# Fitting a minibinder to a cupin surface

The surface this binder covers is made of a few beta strands and the loops beside them, drawn from both the early part of the target's chain and its tail. The target is a cupin domain-containing protein from an Actinomycetes bacterium, and the sequence here may be just one domain of it. The binder is a helical miniprotein of 77 residues that starts out meeting the target mainly through its first and third helices.

Target sequence: MKYVSKQELTTDGATGEGGIAGLSLTWLQGPHTNDELDVGIANVQPGASTPAHVHHKGQVIVTVEGRGYVLTGSGERIETSAGDVVICPAGETHTHGSVGDERWAHLTITTGTHGVGE

Starting binder: SRAERRYEQMSAYLRFIMASGVDFLAREARLSPREARIIRRELARLFDRYLRRHGLDSDRAFAFMRREFRRVLRRLQ

Modelled complex:
């Protein structure tokens, strides 16, 4: 059993070389090469976003603080704020990032392969 | 081109995810900040070459990351 406080989830930071400007990711579990849960904390600075990517078995995004968006390859766009949950279906390409001038802190939960697509 | 841009975006994302995985492994292994910096630097270079040569399969990339992490760790011990 692991415990992670809200403060830990919302603390800004960059992790590791090879980072993306304004985006940090801390794994609490994983990443795995099997069907075990992968759980991470993402902190997204204002104006930052992920590259387009895919989660082959889907992804759950839970906003802890601030506001974010998720944009699908089909053009659907959803904005989220604290307490909101976005469920991204398997195989669909997504981009997600902060909205406005706020930092966006969120959990990401997935299982199996994290996709970068073909 | 659009295909080249998409590939660059996806490879950057996978490199980022693999580097975050190194940080996780370093915490699990209770490495010092210096040891963790050494391993991150070593693996970052290897990630770039690996992804160009072998593509963007995350399972294979994570297996590569975990294998190379252990190899570099053994050299530090």

All structures and effects described here are computed by a model, and none has been confirmed by experiment. Each trial makes its substitutions in the best design so far and is compared with it.

1. What happens with Y to F at position 13 and L to Y at position 14? The predicted effect is positive. F13 keeps the tyrosine's contacts with the target's P51, H53 and V116 and adds I20 and T50, so this partly greasy patch may suit a ring without a hydroxyl. Y14 rests on target V116, which the leucine only grazed, and hydrogen-bonds to its backbone. Either change could be responsible, and both carry forward.

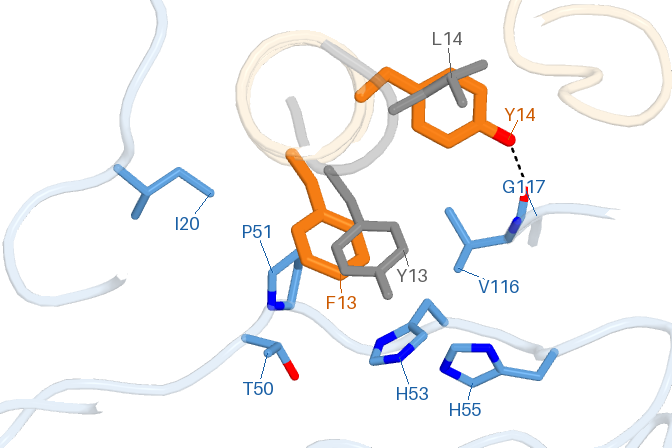
Y to F at 13 and L to Y at 14 near target I20, P51, H53 and V116, with old side chains gray, new ones orange and target residues blue. The close-ups each come from a single predicted structure, whose polar contacts are dashed; the discussion ignores those that don't recur across predictions.

2. How about Q to E at position 9 with M to H at position 10? This variant is less likely to bind, by the model. Q9 lay against target P51, whereas the charged E9 finds no lasting partner. H10 trades methionine's contacts with target P51 and E118 for V116, and the binder's R6 loses its hydrogen bond to the backbone of target A52. A looser hold around P51 may be the cost, and the pair is dropped.

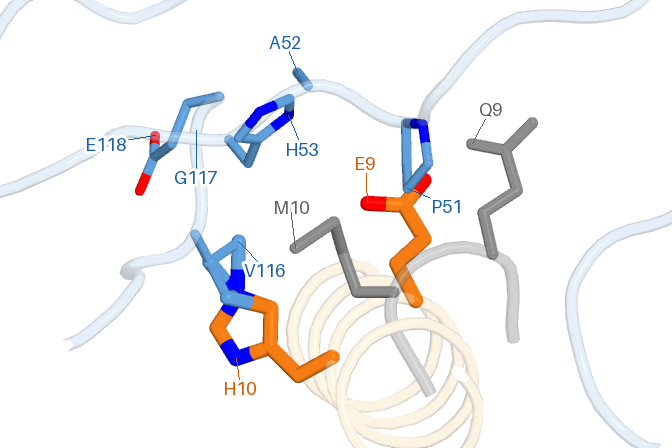
Q to E at 9 and M to H at 10, with target P51, A52, V116 and E118.

3. What comes of F to H at position 16, G to Y at position 21 and F to Y at position 24? The predicted effect is neutral. The more polar H16 stays on the target's L23, S24 and L25 but leaves G19 and I20. Y21 and Y24 hydrogen-bond to the target backbone at P31 and G30 respectively, though Y24 loses L28. Gains and losses may cancel, and nothing is kept.

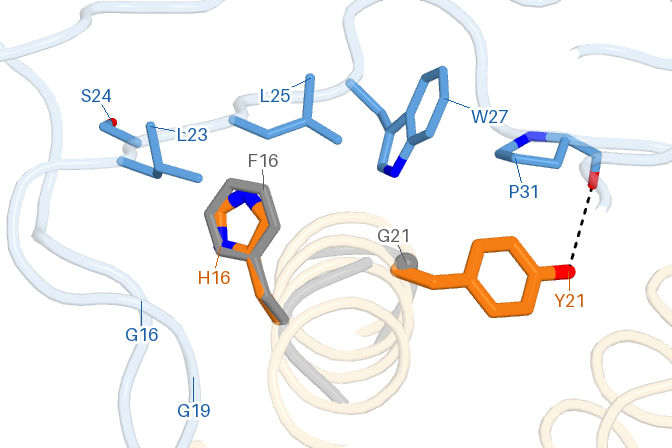
F to H at 16 and G to Y at 21, with target L23, S24, L25 and P31.

4. And F to L at position 13, R to M at position 40 and A to G at position 63? The predicted effect is strongly negative, and the model cannot place the binder reliably. Binder R40 and A63 hardly reached the target, while F13 spanned its I20, T50, P51, H53 and V116. Losing that broad ring is a plausible cause, although glycine could also weaken the third helix. All three are discarded.

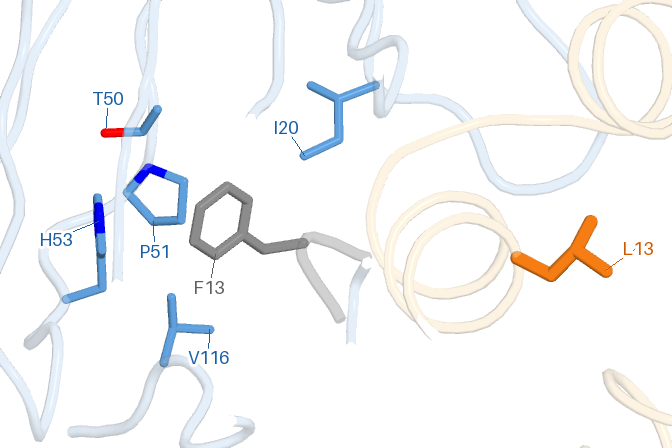
F to L at 13, overlaid on the earlier design's pose, with target I20, P51, H53 and V116.

5. Do A to V at position 12 and D to S at position 59 make a difference? By the model, binding is about as likely as before. V12 touches target I20 just as alanine did. D59 only brushed the target's H56, T113 and H114, and S59 makes no consistent contact. With little gained or lost, the best design so far stands.

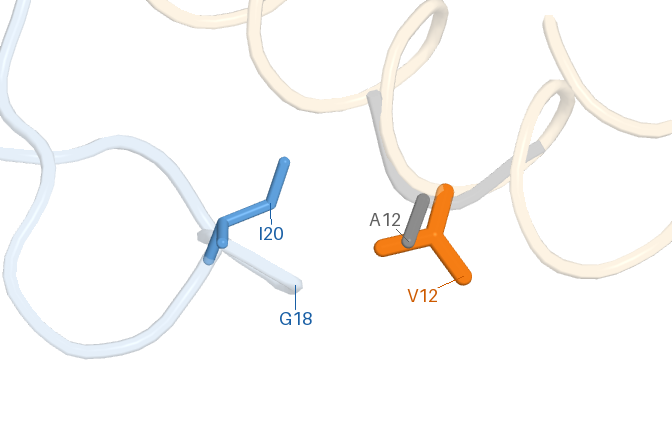
A to V at 12, beside target G18 and I20.

6. What about R to W at position 27, R to Y at position 40 and R to L at position 66? The model finds this variant far less likely to bind and gives it no dependable pose. The binder's R27 and R66 hydrogen-bonded to the target backbone at W27 and P31. Arginine's long reach and donor-rich tip suit that job, so losing these bonds may explain the result, though position 40 cannot be ruled out. The arginines stay.

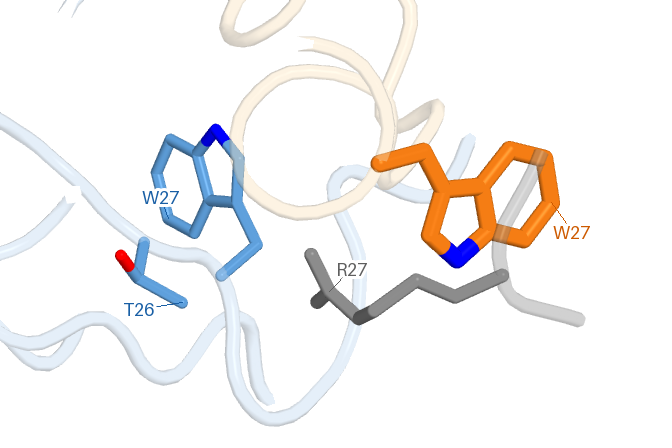
R to W at 27, overlaid on the earlier design's pose, with target T26 and W27.

7. How does M to H at position 10 fare with S to H at position 58? The predicted effect is negative. H10 again leaves target P51 and E118 for V116, this time also bonding to the backbone of G117. H58 lies on target T113 and H114, moving serine's backbone hydrogen bond from V116 to H114. Meanwhile the binder's R6 and R66 lose their bonds to the target backbone, which may outweigh the new ones. Neither substitution is kept.

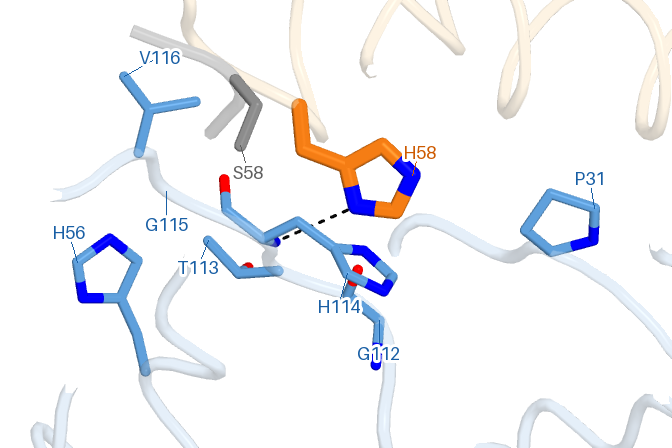
S to H at 58, with target T113, H114 and V116.

8. What follows from F to L at position 16 with F to Y at position 24? The design is more likely to bind, by the model. L16 covers less than phenylalanine but retains the target's L23 and L25, natural partners for an aliphatic side chain. Y24 keeps the old ring's contacts from target W27 to G30, and binder R15 gains a hydrogen bond to the backbone of target G18. Y24 was also in the neutral third trial, so its companions appear to matter. Both carry forward.

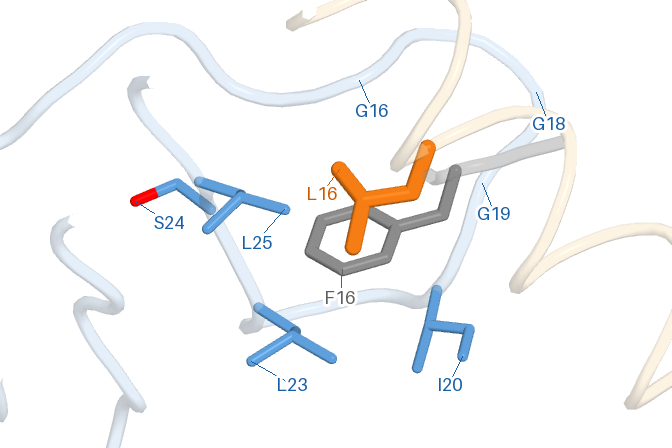
F to L at 16, with target G18, I20, L23 and L25.

9. What do I to E at position 17 and S to A at position 58 bring? The predicted effect is close to nil. E17 keeps isoleucine's contact with target W27 and adds a hydrogen bond to H114, while A58 settles on target T113. The binder's F13 and Y14 pick up H114 too, but F13 leaves target V116 and Y14 loses its bond there. This looks like an even trade, and it is not adopted.

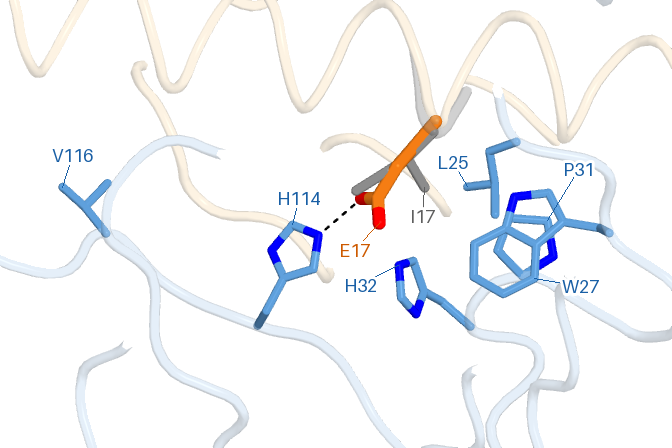
I to E at 17, with target L25, W27 and H114.

10. What if M to H at position 10, Y to L at position 14 and I to E at position 17 come together? The predicted effect is positive. H10 moves from the target's P51, H53 and G117 to G115 and V116. L14, the starting residue restored, gives up the tyrosine's bond to target V116 and rests on H114, as F13 now does. E17 lies across target L25 and W27, hydrogen-bonding to H114 through its side chain and to W27 through backbone. H10 and E17 both appeared in earlier variants that brought no gain, so the benefit may depend on the combination gathering around H114. All three carry forward.

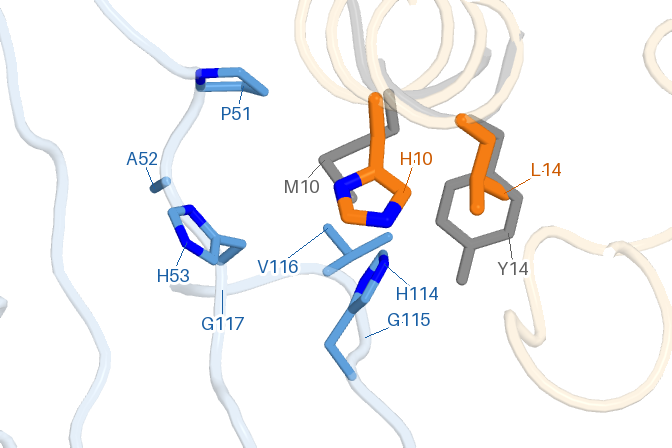
M to H at 10 and Y to L at 14, with target P51, H114, G115 and V116.

11. How do G to M at position 21 and L to K at position 56 play out? Binding becomes less likely, by the model. M21 reaches target P31, but the charged K56 abandons the hydrophobic contact that leucine made with target V116. Binder E17 also loses its backbone bond to target W27, and S58 its packing on H114. These losses probably outweigh the gain, and the pair is set aside.

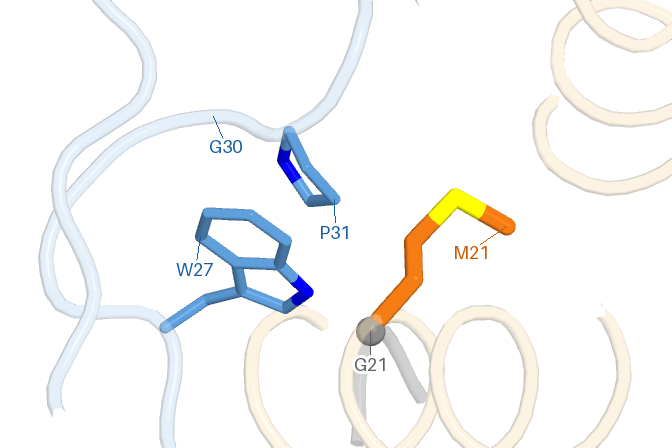
G to M at 21, with target W27, G30 and P31.

12. What about H to F at position 10 and S to G at position 58? The predicted effect is negative. F10 adds the target's H53 and H114 to the G115 and V116 that histidine touched. G58, however, has no hydroxyl to bond with the backbone of target H114, and glycine tends to loosen a helix. Farther off, binder L16 slips from target L25. The extra ring contacts seem not to compensate, and neither change stays.

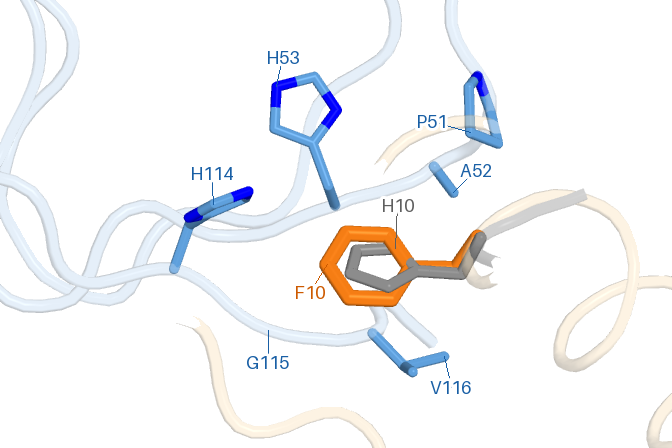
H to F at 10, with target H53, H114, G115 and V116.

13. Does anything shift with Q to R at position 9 and R to A at position 15? The model sees essentially no change in the likelihood of binding. R9 keeps glutamine's contact with target P51 and adds a hydrogen bond to the backbone of S49. A15 gives up arginine's contacts with target E17 and G18. One backbone bond apparently offsets the other, so the best design so far remains.

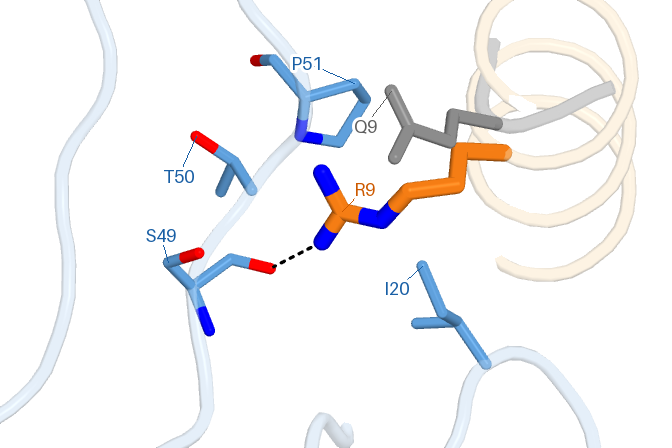
Q to R at 9, with target S49, T50 and P51.

14. What results from M to R at position 18, S to A at position 20 and D to L at position 59? This design is more likely to bind, by the model. R18 only skims target E17, where methionine had no regular contact. A20 forgoes serine's bond to the backbone of target L25 but nestles against both L25 and W27. L59 extends aspartate's contact with target T113 to T33 and G112. Closer nonpolar packing is a reasonable explanation, though no substitution is tested alone. All three carry forward.

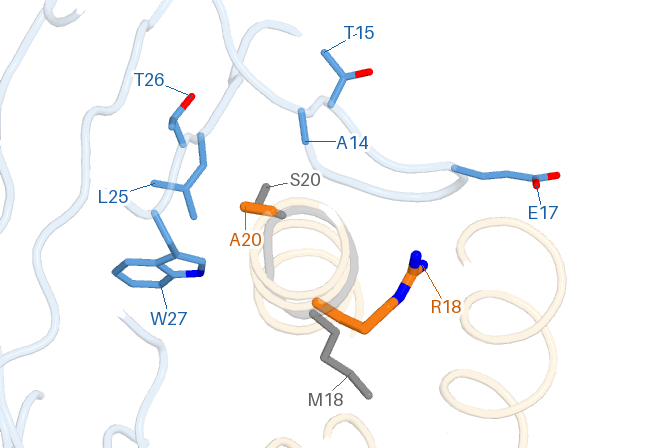
S to A at 20 and M to R at 18, with target E17, L25 and W27.

15. And R to L at position 6 with A to Y at position 19? The predicted effect is strongly negative. R6 lay on target V116 and formed a salt bridge with E118, which the uncharged L6 cannot make. Y19 finds no stable partner where alanine sat near target A14 and G16. The binder shifts, with F13 leaving target H114 and L16 leaving T15 and S24. Lost charge or added bulk could be the cause, and both changes are dropped.

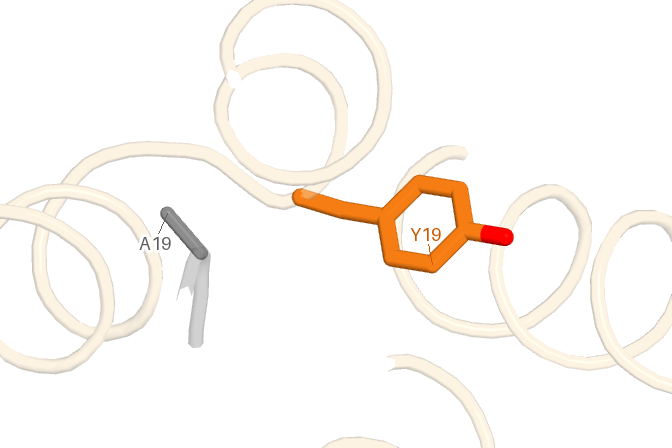
A to Y at 19, with the old binder overlaid on the new pose and no target residue near enough to draw.

16. Where do A to Q at position 20 and R to Y at position 27 lead? By the model, binding is much less likely, and no trustworthy arrangement emerges. Glutamine may be too large for alanine's place against target L25 and W27, and tyrosine removes the arginine that bonded to the backbone of W27. Neither is kept.

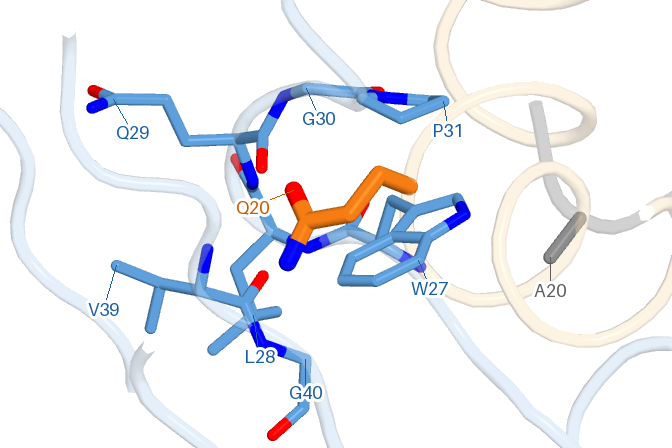
A to Q at 20, overlaid on the earlier design's pose, with target W27, L28 and Q29.

17. What happens with A to L at position 19, D to W at position 23 and S to K at position 58? The predicted effect is sharply negative, leaving the binder's placement uncertain. Binder A19 and D23 sat at the edge of the interface near target A14, where bulkier residues might crowd the loop. K58 replaces the short serine that bonded to the backbone of target H114. The causes cannot be separated, and the variant is discarded.

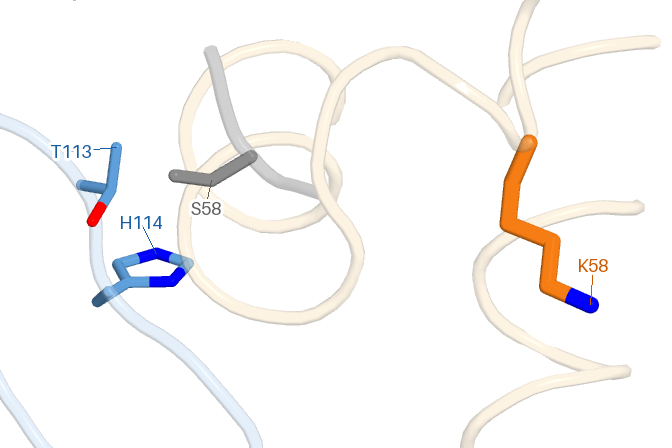
S to K at 58, overlaid on the earlier design's pose, with target T113 and H114.

18. How about E to M at position 17, A to M at position 20 and R to Y at position 66? This variant is far less likely to bind, by the model, which settles on no convincing pose. Methionine cannot reproduce glutamate's hydrogen bond to target H114, position 20 again grows beside target L25 and W27, and the arginine that bonded to target P31 is gone. Any of these could be enough, and none is retained.

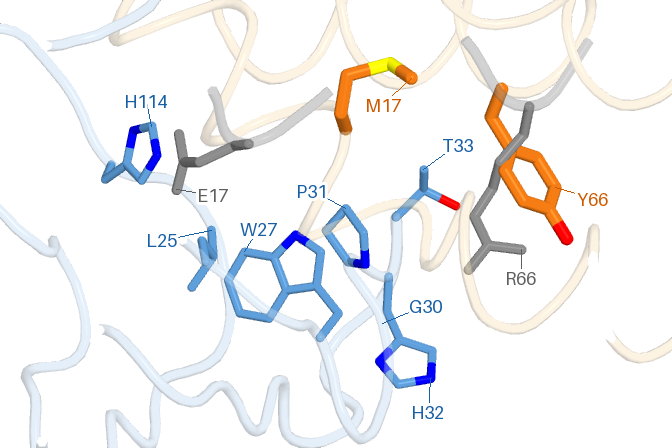
E to M at 17 and R to Y at 66, overlaid on the earlier design's pose, with target W27, P31 and H114.

19. What comes of L to V at position 16, D to E at position 23 and S to F at position 58? The predicted effect is negative. The shorter V16 gains target G19 but loses T15 and L25, while E23 remains as peripheral as aspartate. F58 scarcely meets the target and lacks serine's bond to the backbone of H114, and binder L14 also leaves that histidine. Weaker holds on L25 and H114 probably account for the decline, and the changes are dropped.

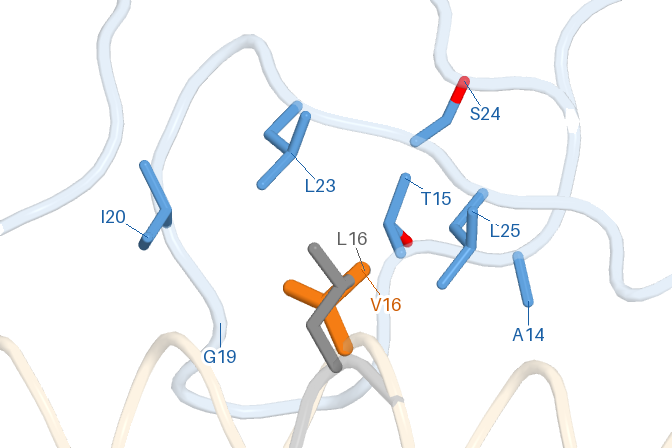
L to V at 16, with target T15, G19, L23 and L25.

The best design overall comes from trial 14 and builds on trials 1, 8 and 10. By the model, it is far more likely to bind than the starting design, and its interface is predicted with confidence.

Final binder: SRAERRYEQHSAFLRLERAAGVDYLAREARLSPREARIIRRELARLFDRYLRRHGLDSLRAFAFMRREFRRVLRRLQ

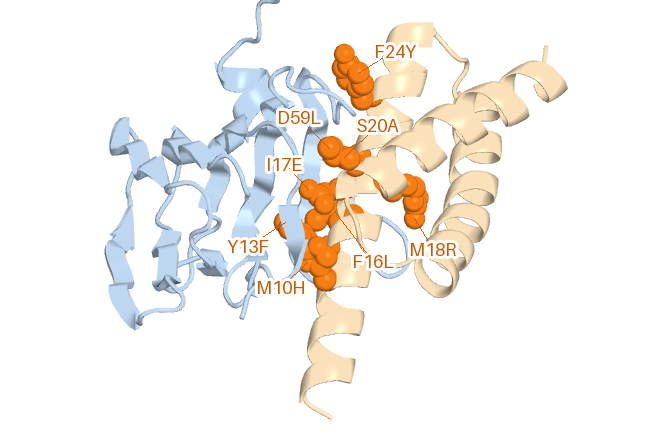
The whole final complex, with the target pale blue, the binder pale orange and side chains that differ from the start as orange spheres.

So what does this target want from a binder? Since the substitutions came in groups, each preference is an inference. The predictions favor a first helix with an aromatic F13 against the target's I20, P51, H53 and H114, an aliphatic L16 against target L23 and L25, a small A20 beside target L25 and W27, and a ring at position 24 along target W27 to G30. They also favor H10, L14 and E17 as a set, with H10 on target G115 and V116, L14 on H114, and the glutamate linking W27 to H114. On the third helix, they favor a nonpolar L59 by target T33 and T113, with F62 and M65 resting on target P31.

Polar contacts complete the predicted interface: binder R6 pairs with target E118, while binder R27, S58 and R66 bond to the target backbone at W27, H114 and P31. The predictions argue against replacing those three arginines with hydrophobic or aromatic residues, giving up the ring at 13, or adding bulk at 19 and 20. At position 58, alanine appears in a neutral variant, but glycine and larger side chains appear only in variants predicted to be less likely to bind.